Designing a minibinder against a bacterial DUF3052 family protein

A protein surface that mixes small side chains with long, charged ones poses an awkward chemical problem. Alanine and serine offer little to grip, while lysine and glutamate are flexible and comfortable in water, so a binder has to pay for whatever water it strips from them. The site considered here, on a bacterial protein of the DUF3052 family, is such a surface: a stretch of helix bordered by loops and a strand.

The target sequence was: METSKSAVRGPQKRRWLSEQKLGTTERSRVAAKYAPDDYAQLLKPVPPSVVFEKKVSQRTDIVHVFSDKKSSLKAELVALRKSIKSDAVVWVSWPKKASKVQTDIIEDTVRELALPLGFVDVKVCAVSEVWSGLKLVVRKELR

The starting design, a helical minibinder of 65 residues, was: NEDFEEFIRVLEDLAEDYEDDREMLDFLIDSAFEIAYEEGDLKELLEYLEKTDSKTARKYRKKLQ

Backbone model:
Amino acid sequence: METSKSAVRGPQKRRWLSEQKLGTTERSRVAAKYAPDDYAQLLKPVPPSVVFEKKVSQRTDIVHVFSDKKSSLKAELVALRKSIKSDAVVWVSWPKKASKVQTDIIEDTVRELALPLGFVDVKVCAVSEVWSGLKLVVRKELR
Amino acid sequence: NEDFEEFIRVLEDLAEDYEDDREMLDFLIDSAFEIAYEEGDLKELLEYLEKTDSKTARKYRKKLQ
Repeated sequence: METSKSAVRGPQKRRWLSEQKLGTTERSRVAAKYAPDDYAQLLKPVPPSVVFEKKVSQRTDIVHVFSDKKSSLKAELVALRKSIKSDAVVWVSWPKKASKVQTDIIEDTVRELALPLGFVDVKVCAVSEVWSGLKLVVRKELR
Repeated sequence: NEDFEEFIRVLEDLAEDYEDDREMLDFLIDSAFEIAYEEGDLKELLEYLEKTDSKTARKYRKKLQ
């Protein structure tokens, strides 16, 4: 039987959460909402220029929201549109289908919620073996 | 209906996180109103306001006047 070395799962996908892959710049301030307990470990290793904060503020450069319910995600995105600075990045993560976590969120769900609020989607990637991620930014004309 | 009630519940929790931020509270209230109007959920919003005695709900009720 042939073995495939092109498996999509595994350690390579976890490295996509590095400072570079989250779209951070120097001294990025990151706030994670509802993140898994091992979130900081998913960002192996964390550059000293990244600061993790518990609350979102006008100084936050990146917000990473984890959600498994469309209604909760909608409320979070509504609040973020006001609470973030206009050039902040918002990452949304939801459970992959393969994780077997029950959810009413798929990739298009995130777009359905985010685009009317003035976000645009930039890219999608795996965040971990459990989580998918979609990168959002505020539409330029709203900045 | 169930999705709208969950949406409002989460917004109220967020409003507690920002209780010292009047701009954020006003924005959350305005957003709930706008969404309820657009989605046809005004009845559910009004029912929520009648049965809930929170700082957020009191602000919503004042906005209706």

All structures and binding outcomes described here were predicted by computation, and none was measured. A script chose the edits and applied them to the template, meaning the best design so far. The first template was the starting design, which could not be placed on the target with any confidence.

The first variant carried L11N, in the binder's first helix, and was predicted to weaken binding. Like the template, it had no reliable position on the target, so contacts could not explain the result. Asparagine is more polar than leucine and less suited to a helix, which may have mattered.

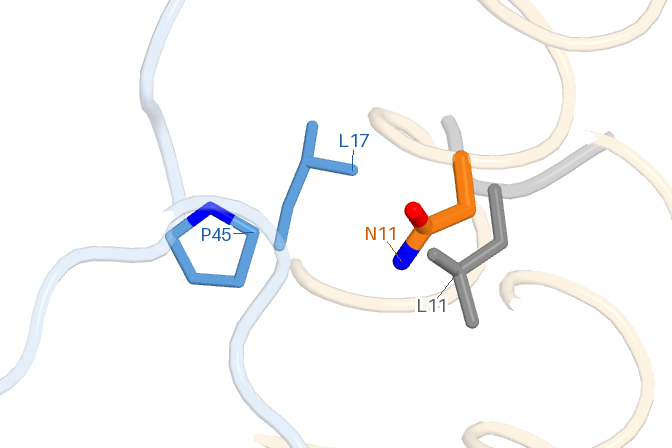
The L11N edit near target L17 and P45, with the old side chain in gray, the new one in orange and target residues in blue. Each close-up shows one of several predicted models, with close polar atoms joined by dashes; a bond that most other predictions lack is treated as absent in the text.

With F7A, one turn earlier in the same helix, the design was expected to be a weaker binder. The edit cut an aromatic side chain down to a methyl group. The binding arrangement remained uncertain, leaving it unclear whether the ring had served the interface or the binder's own fold.

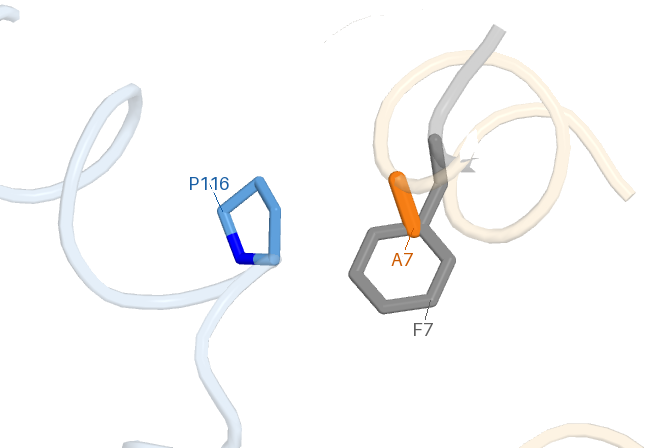
The F7A edit, shown with target P116.

Pairing F7Y in the first helix with F27L in the second was predicted to diminish binding. One phenylalanine gained a hydroxyl, and the other gave way to a smaller aliphatic side chain. No dependable complex emerged, and the effects of the edits could not be separated.

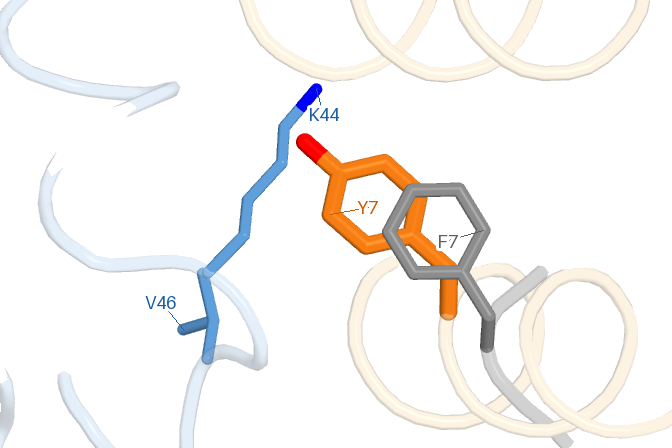
The F7Y edit, shown with target K44 and V46.

When E6M accompanied F7Y, the modelled interaction got weaker. Methionine removed a negative charge next to the new tyrosine, but there was still no trustworthy interface to inspect. Both variants containing F7Y had fared poorly, although neither tested it alone.

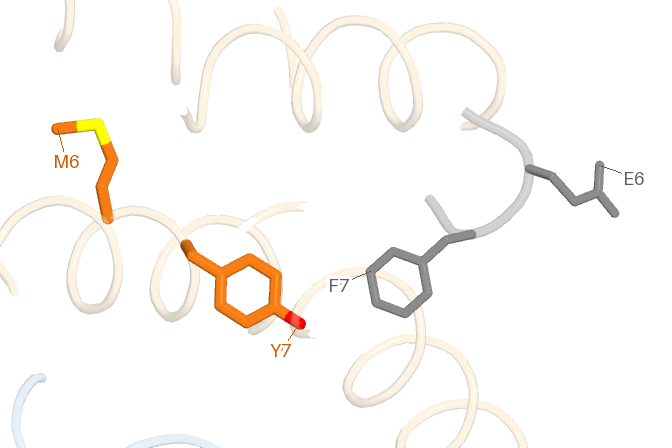
The E6M and F7Y edits, with no target residue near enough to draw.

I35Y, in the second helix, was predicted to weaken binding. It replaced a compact, branched hydrocarbon with a long aromatic side chain bearing a polar tip. The binder's placement was again too doubtful to supply a reason, and the starting design remained the template.

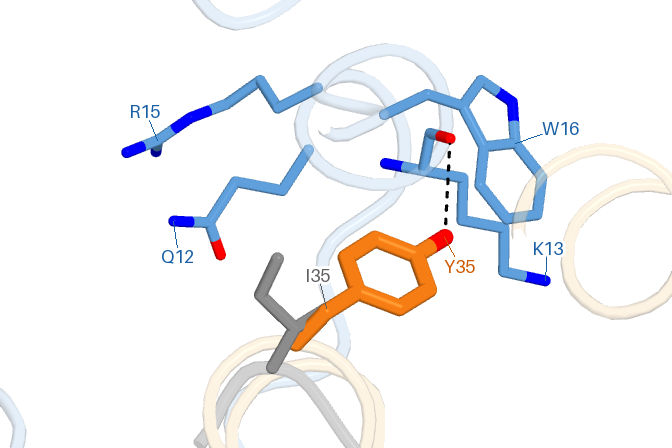
The I35Y edit, shown with target Q12, K13, R15 and W16.

The next edit was F27Y, in the second helix, and the modelled interface improved greatly. The binder now took up a well-defined position, with Y27 lying against target V78 and K82 and forming a hydrogen bond to the backbone of V78. Tyrosine keeps the ring that can cover a valine and the hydrocarbon stem of a lysine, and its added hydroxyl plausibly helped to single out one arrangement. This variant became the template.

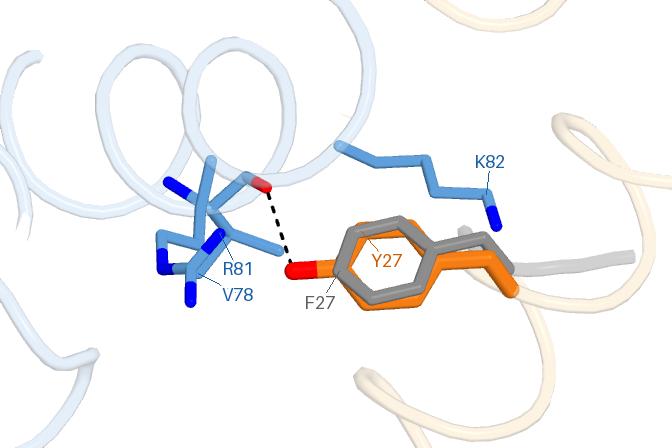
The F27Y edit beside target V78, R81 and K82.

E6S, in the first helix, was predicted to boost binding. The glutamate had rested on target S71 and hydrogen-bonded to S72. Serine kept a hydrogen bond to S72 and added one involving the backbone. Nearby, binder D3 gained packing and a salt bridge with target K69, binder F7 exchanged contact with target K74 for S71, and binder V10 and L11 lost touch with target A75. The shorter side chain may have let this end of the helix settle more favorably. E6S was carried forward.

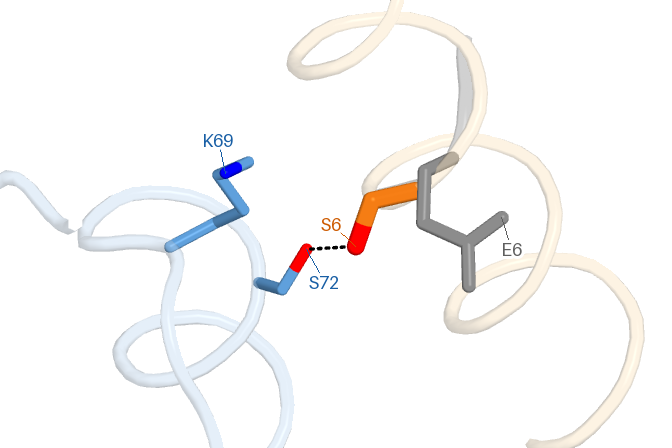
The E6S edit beside target K69 and S72.

A variant combining V10Y and M24F was expected to be a much weaker binder. In the template, V10 of the first helix nestled among target Y34, S72 and E76, while M24 of the second touched target A79 and K82. With aromatic rings at both positions, the binder could no longer be placed reliably. Crowding is a reasonable guess, though either edit could have been responsible.

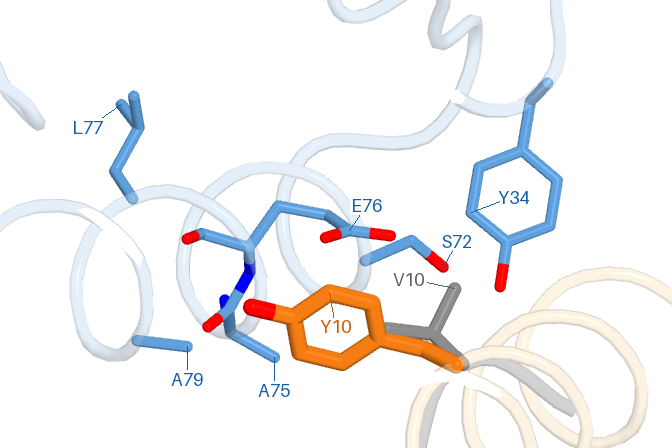
The V10Y edit among target Y34, S72, A75, E76, L77 and A79.

With S6D and K43D together, the modelled interface deteriorated sharply. Binder position 6 traded its hydrogen bonding with target S72 for a salt bridge to target K69. Binder D3 lost its hold on that lysine, and binder F7 lost a backbone hydrogen bond with S72. Contact between binder V10 and target A75 returned, as did the lapsed hydrogen bond from Y27 to the target backbone, but these did not compensate. Position 43, in the third helix, made no consistent target contact in either form. That makes S6D the likelier cause, although the charge reversal at 43 may have contributed.

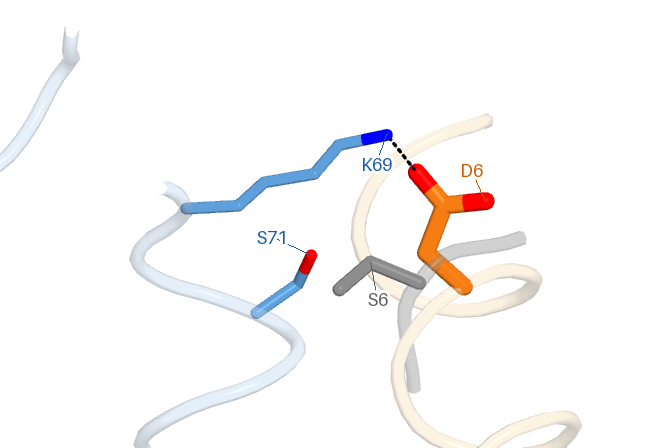
The S6D edit beside target K69 and S71.

D41W in the third helix, together with T56A in the fourth, was predicted to strengthen binding. The aspartate had made no lasting contact, whereas tryptophan reached target S71. Position 56 stayed out of the interface. Meanwhile, binder S6 lost its backbone hydrogen bond with target S72, and binder M24 lost contact with target A79. The broad indole ring may have covered enough new surface to outweigh those losses, but alanine also favors helices more than threonine does, so neither edit can take sole credit. Both entered the template.

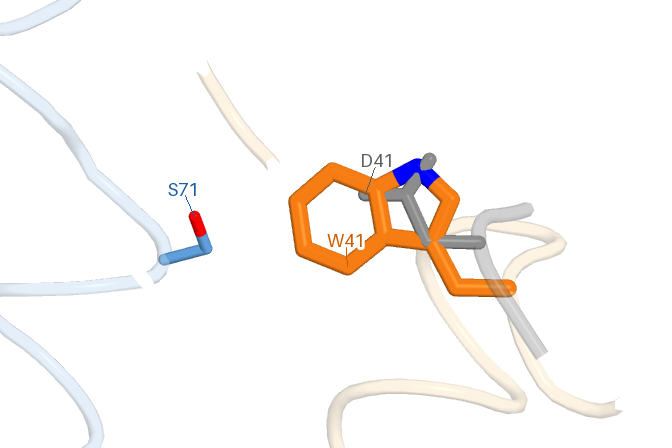
The D41W edit beside target S71.

After D13Y, in the first helix, the modelled interaction got weaker. The aspartate had formed a hydrogen bond with target Y34. The new tyrosine simply leaned against that residue, and binder V10 lost its own contact with it. Packing by a larger ring was apparently a poor exchange for the polar interaction and the neighboring valine's fit.

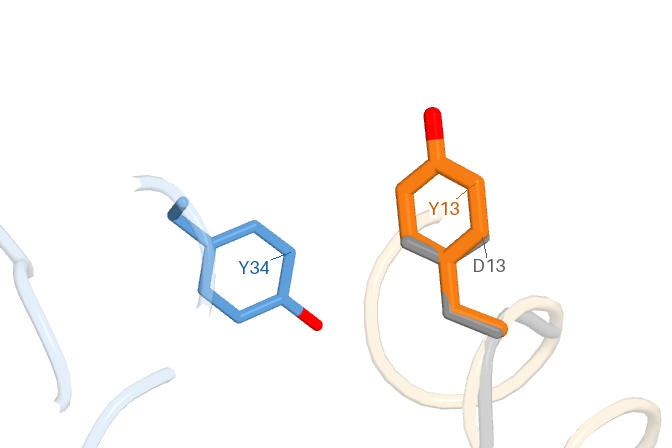
The D13Y edit beside target Y34.

Y18F, farther along the first helix, left predicted binding about the same. Removing the hydroxyl eliminated a hydrogen bond to target S83, but the ring still lay against that serine. The bond therefore seemed to contribute little, as often happens where water can satisfy the same groups. The template kept its tyrosine.

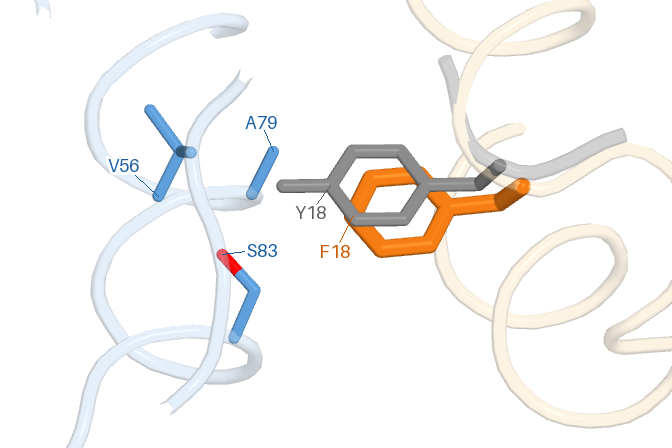
The Y18F edit near target V56, A79 and S83.

D3E, near the binder's amino terminus, made no clear difference to the modelled interaction. The longer glutamate still touched target K69 but no longer formed a salt bridge with it, and both acids sat close to the negatively charged target D104. That repulsion may have limited what an acid could offer here. The edit was not retained.

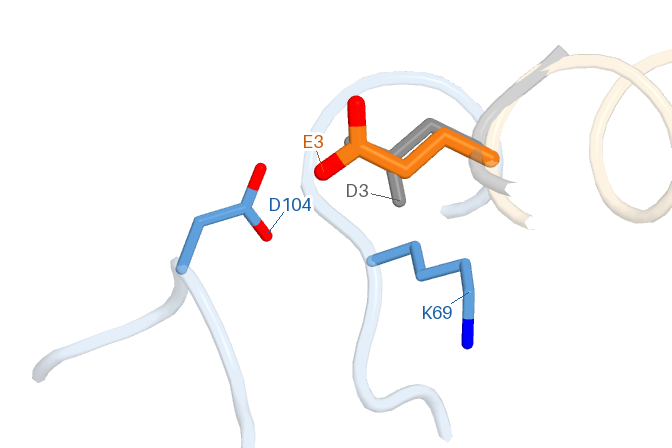
The D3E edit near target K69 and D104.

D17W, in the first helix, was predicted to diminish binding substantially. The aspartate had formed a salt bridge with target K33, whereas tryptophan rested against a different target lysine, K55. An indole can cover a lysine's hydrocarbon stem but cannot balance its charge. The result suggested that the pairing with K33 was valuable, although the added bulk may also have been hard to accommodate.

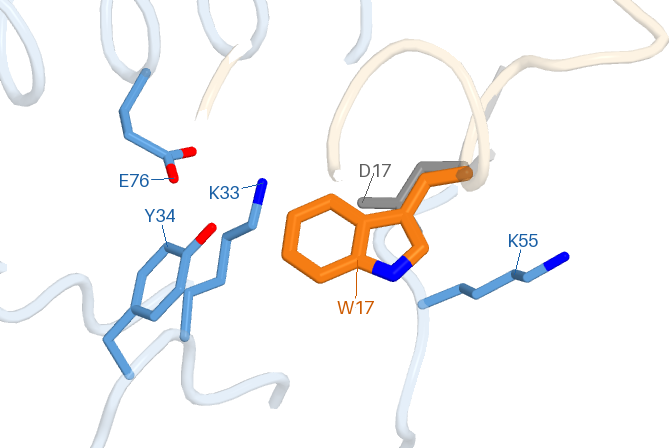
The D17W edit among target K33, Y34, K55 and E76.

The variant with E12S in the first helix and S31Q in the second was expected to bind about as well as the template. Position 12 had no persistent target contact before or after. Glutamine at 31 packed against target V78, which serine had only grazed. Binder M24 regained target A79, and Y27 regained its hydrogen bond to the V78 backbone, but binder F7, V10 and L14 lost packing against target S71, S72 and A75, respectively. Gains along one helix appeared to cancel losses along the other, and neither edit was kept.

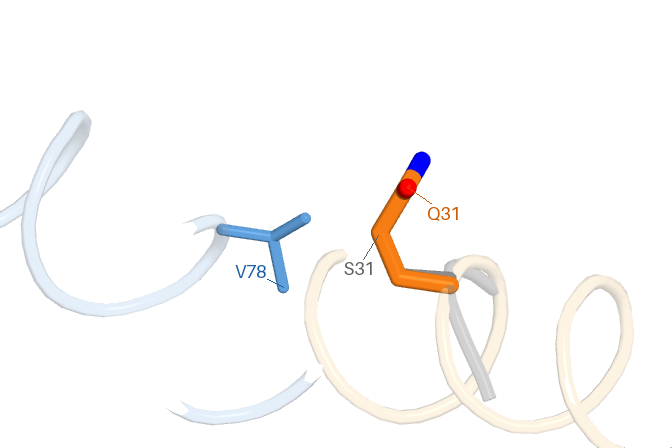
The S31Q edit beside target V78.

Combining S6D with L14D, both in the first helix, was predicted to weaken binding severely. In the template, S6 touched target K69 and hydrogen-bonded to S72, while L14 covered target A75 and A79. The variant had no dependable placement at all. Alanine methyl groups offer a carboxylate nothing in return for its lost water, so L14D was chemically suspect. However, S6D had already appeared in another poor variant, and the blame could not be assigned to one edit.

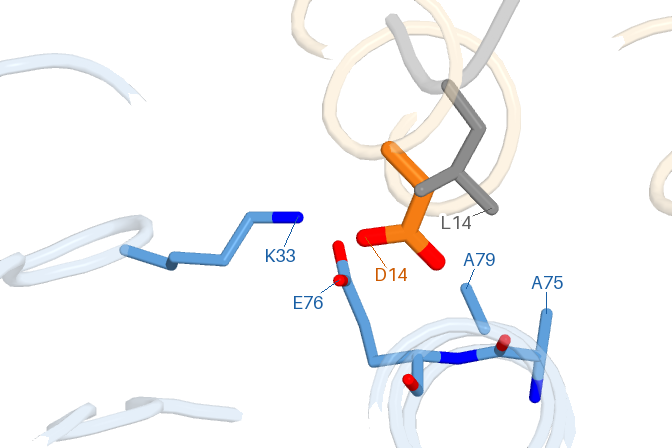
The L14D edit among target K33, A75, E76 and A79.

With E39L, in the second helix, the modelled interface deteriorated. Both glutamate and leucine touched target S71, and binder M24 even recovered its contact with target A79, so the contacts did not explain the decline. A polar side chain may simply have suited this edge of the site better. The template was left unchanged.

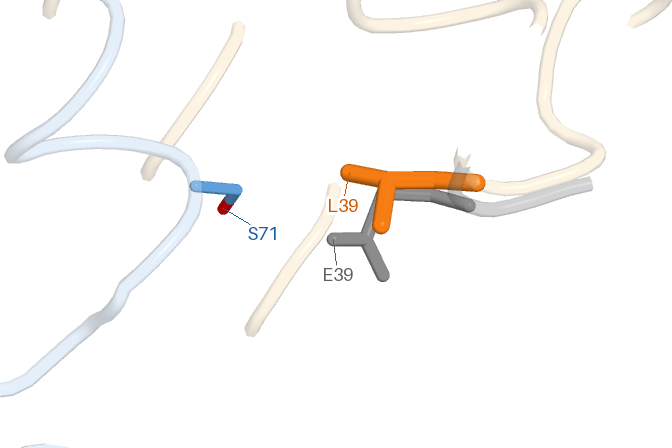
The E39L edit beside target S71.

Y18D, in the first helix, made the modelled interaction much weaker. Tyrosine had both packed against and hydrogen-bonded to target S83, whereas aspartate found no steady partner, and binder F7 also lost contact with target S71. Since phenylalanine had been tolerated at position 18, the likely cost was the missing ring, the new charge or both, rather than the lost hydrogen bond.

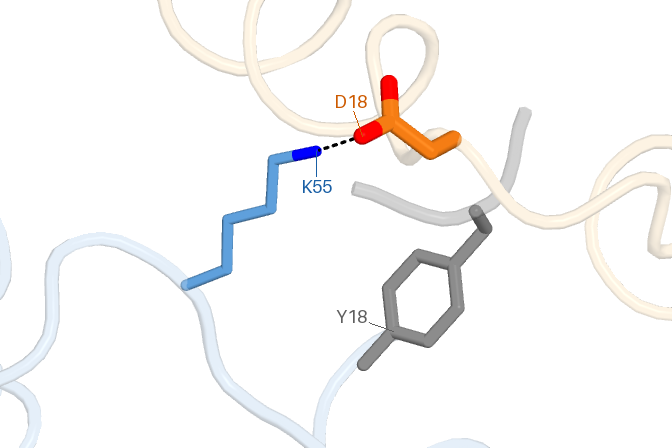
The Y18D edit, shown with target K55.

The best design overall carried F27Y, E6S, D41W and T56A. It had a confidently modelled interface and was expected to be a much stronger binder than the starting design.

Its sequence was: NEDFESFIRVLEDLAEDYEDDREMLDYLIDSAFEIAYEEGWLKELLEYLEKTDSKAARKYRKKLQ

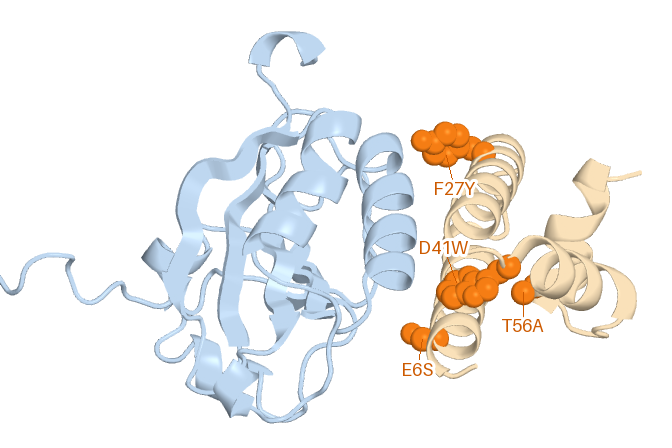
The whole final complex, with the target in pale blue, the binder in pale orange and the side chains changed by E6S, F27Y, D41W and T56A as orange spheres.

For this target, the predictions favored a nonpolar cover over the small side chains of the target helix. Binder F7, L14, L28 and I35 supplied it around target A75 and A79, with V10 fitted beside target Y34 and M24 against target K82 and S83. Tyrosine at binder position 27, over target V78 and K82, gave the clearest single gain, although its hydrogen bond came and went and was absent from the final model. Position 18 did well with an aromatic ring against target S83, with or without a hydroxyl.

Around that center, the predictions favored specific polar partners: serine at binder position 6 for target S72, aspartate at 13 for target Y34, and aspartate at 17 for target K33. Binder E2 and D3 also paired with target K69, and binder E38 with target K74, although the D3 salt bridge appeared dispensable and the others were never tested. Tryptophan at 41, reaching target S71, was favored in company with alanine at 56. The models argued against bulky rings in place of the acids at binder positions 13 and 17, aspartate at 18 and leucine at 39. Less certainly, because those edits came in pairs, they also disfavored aspartate at 6 or 14 and aromatic side chains at 10 or 24.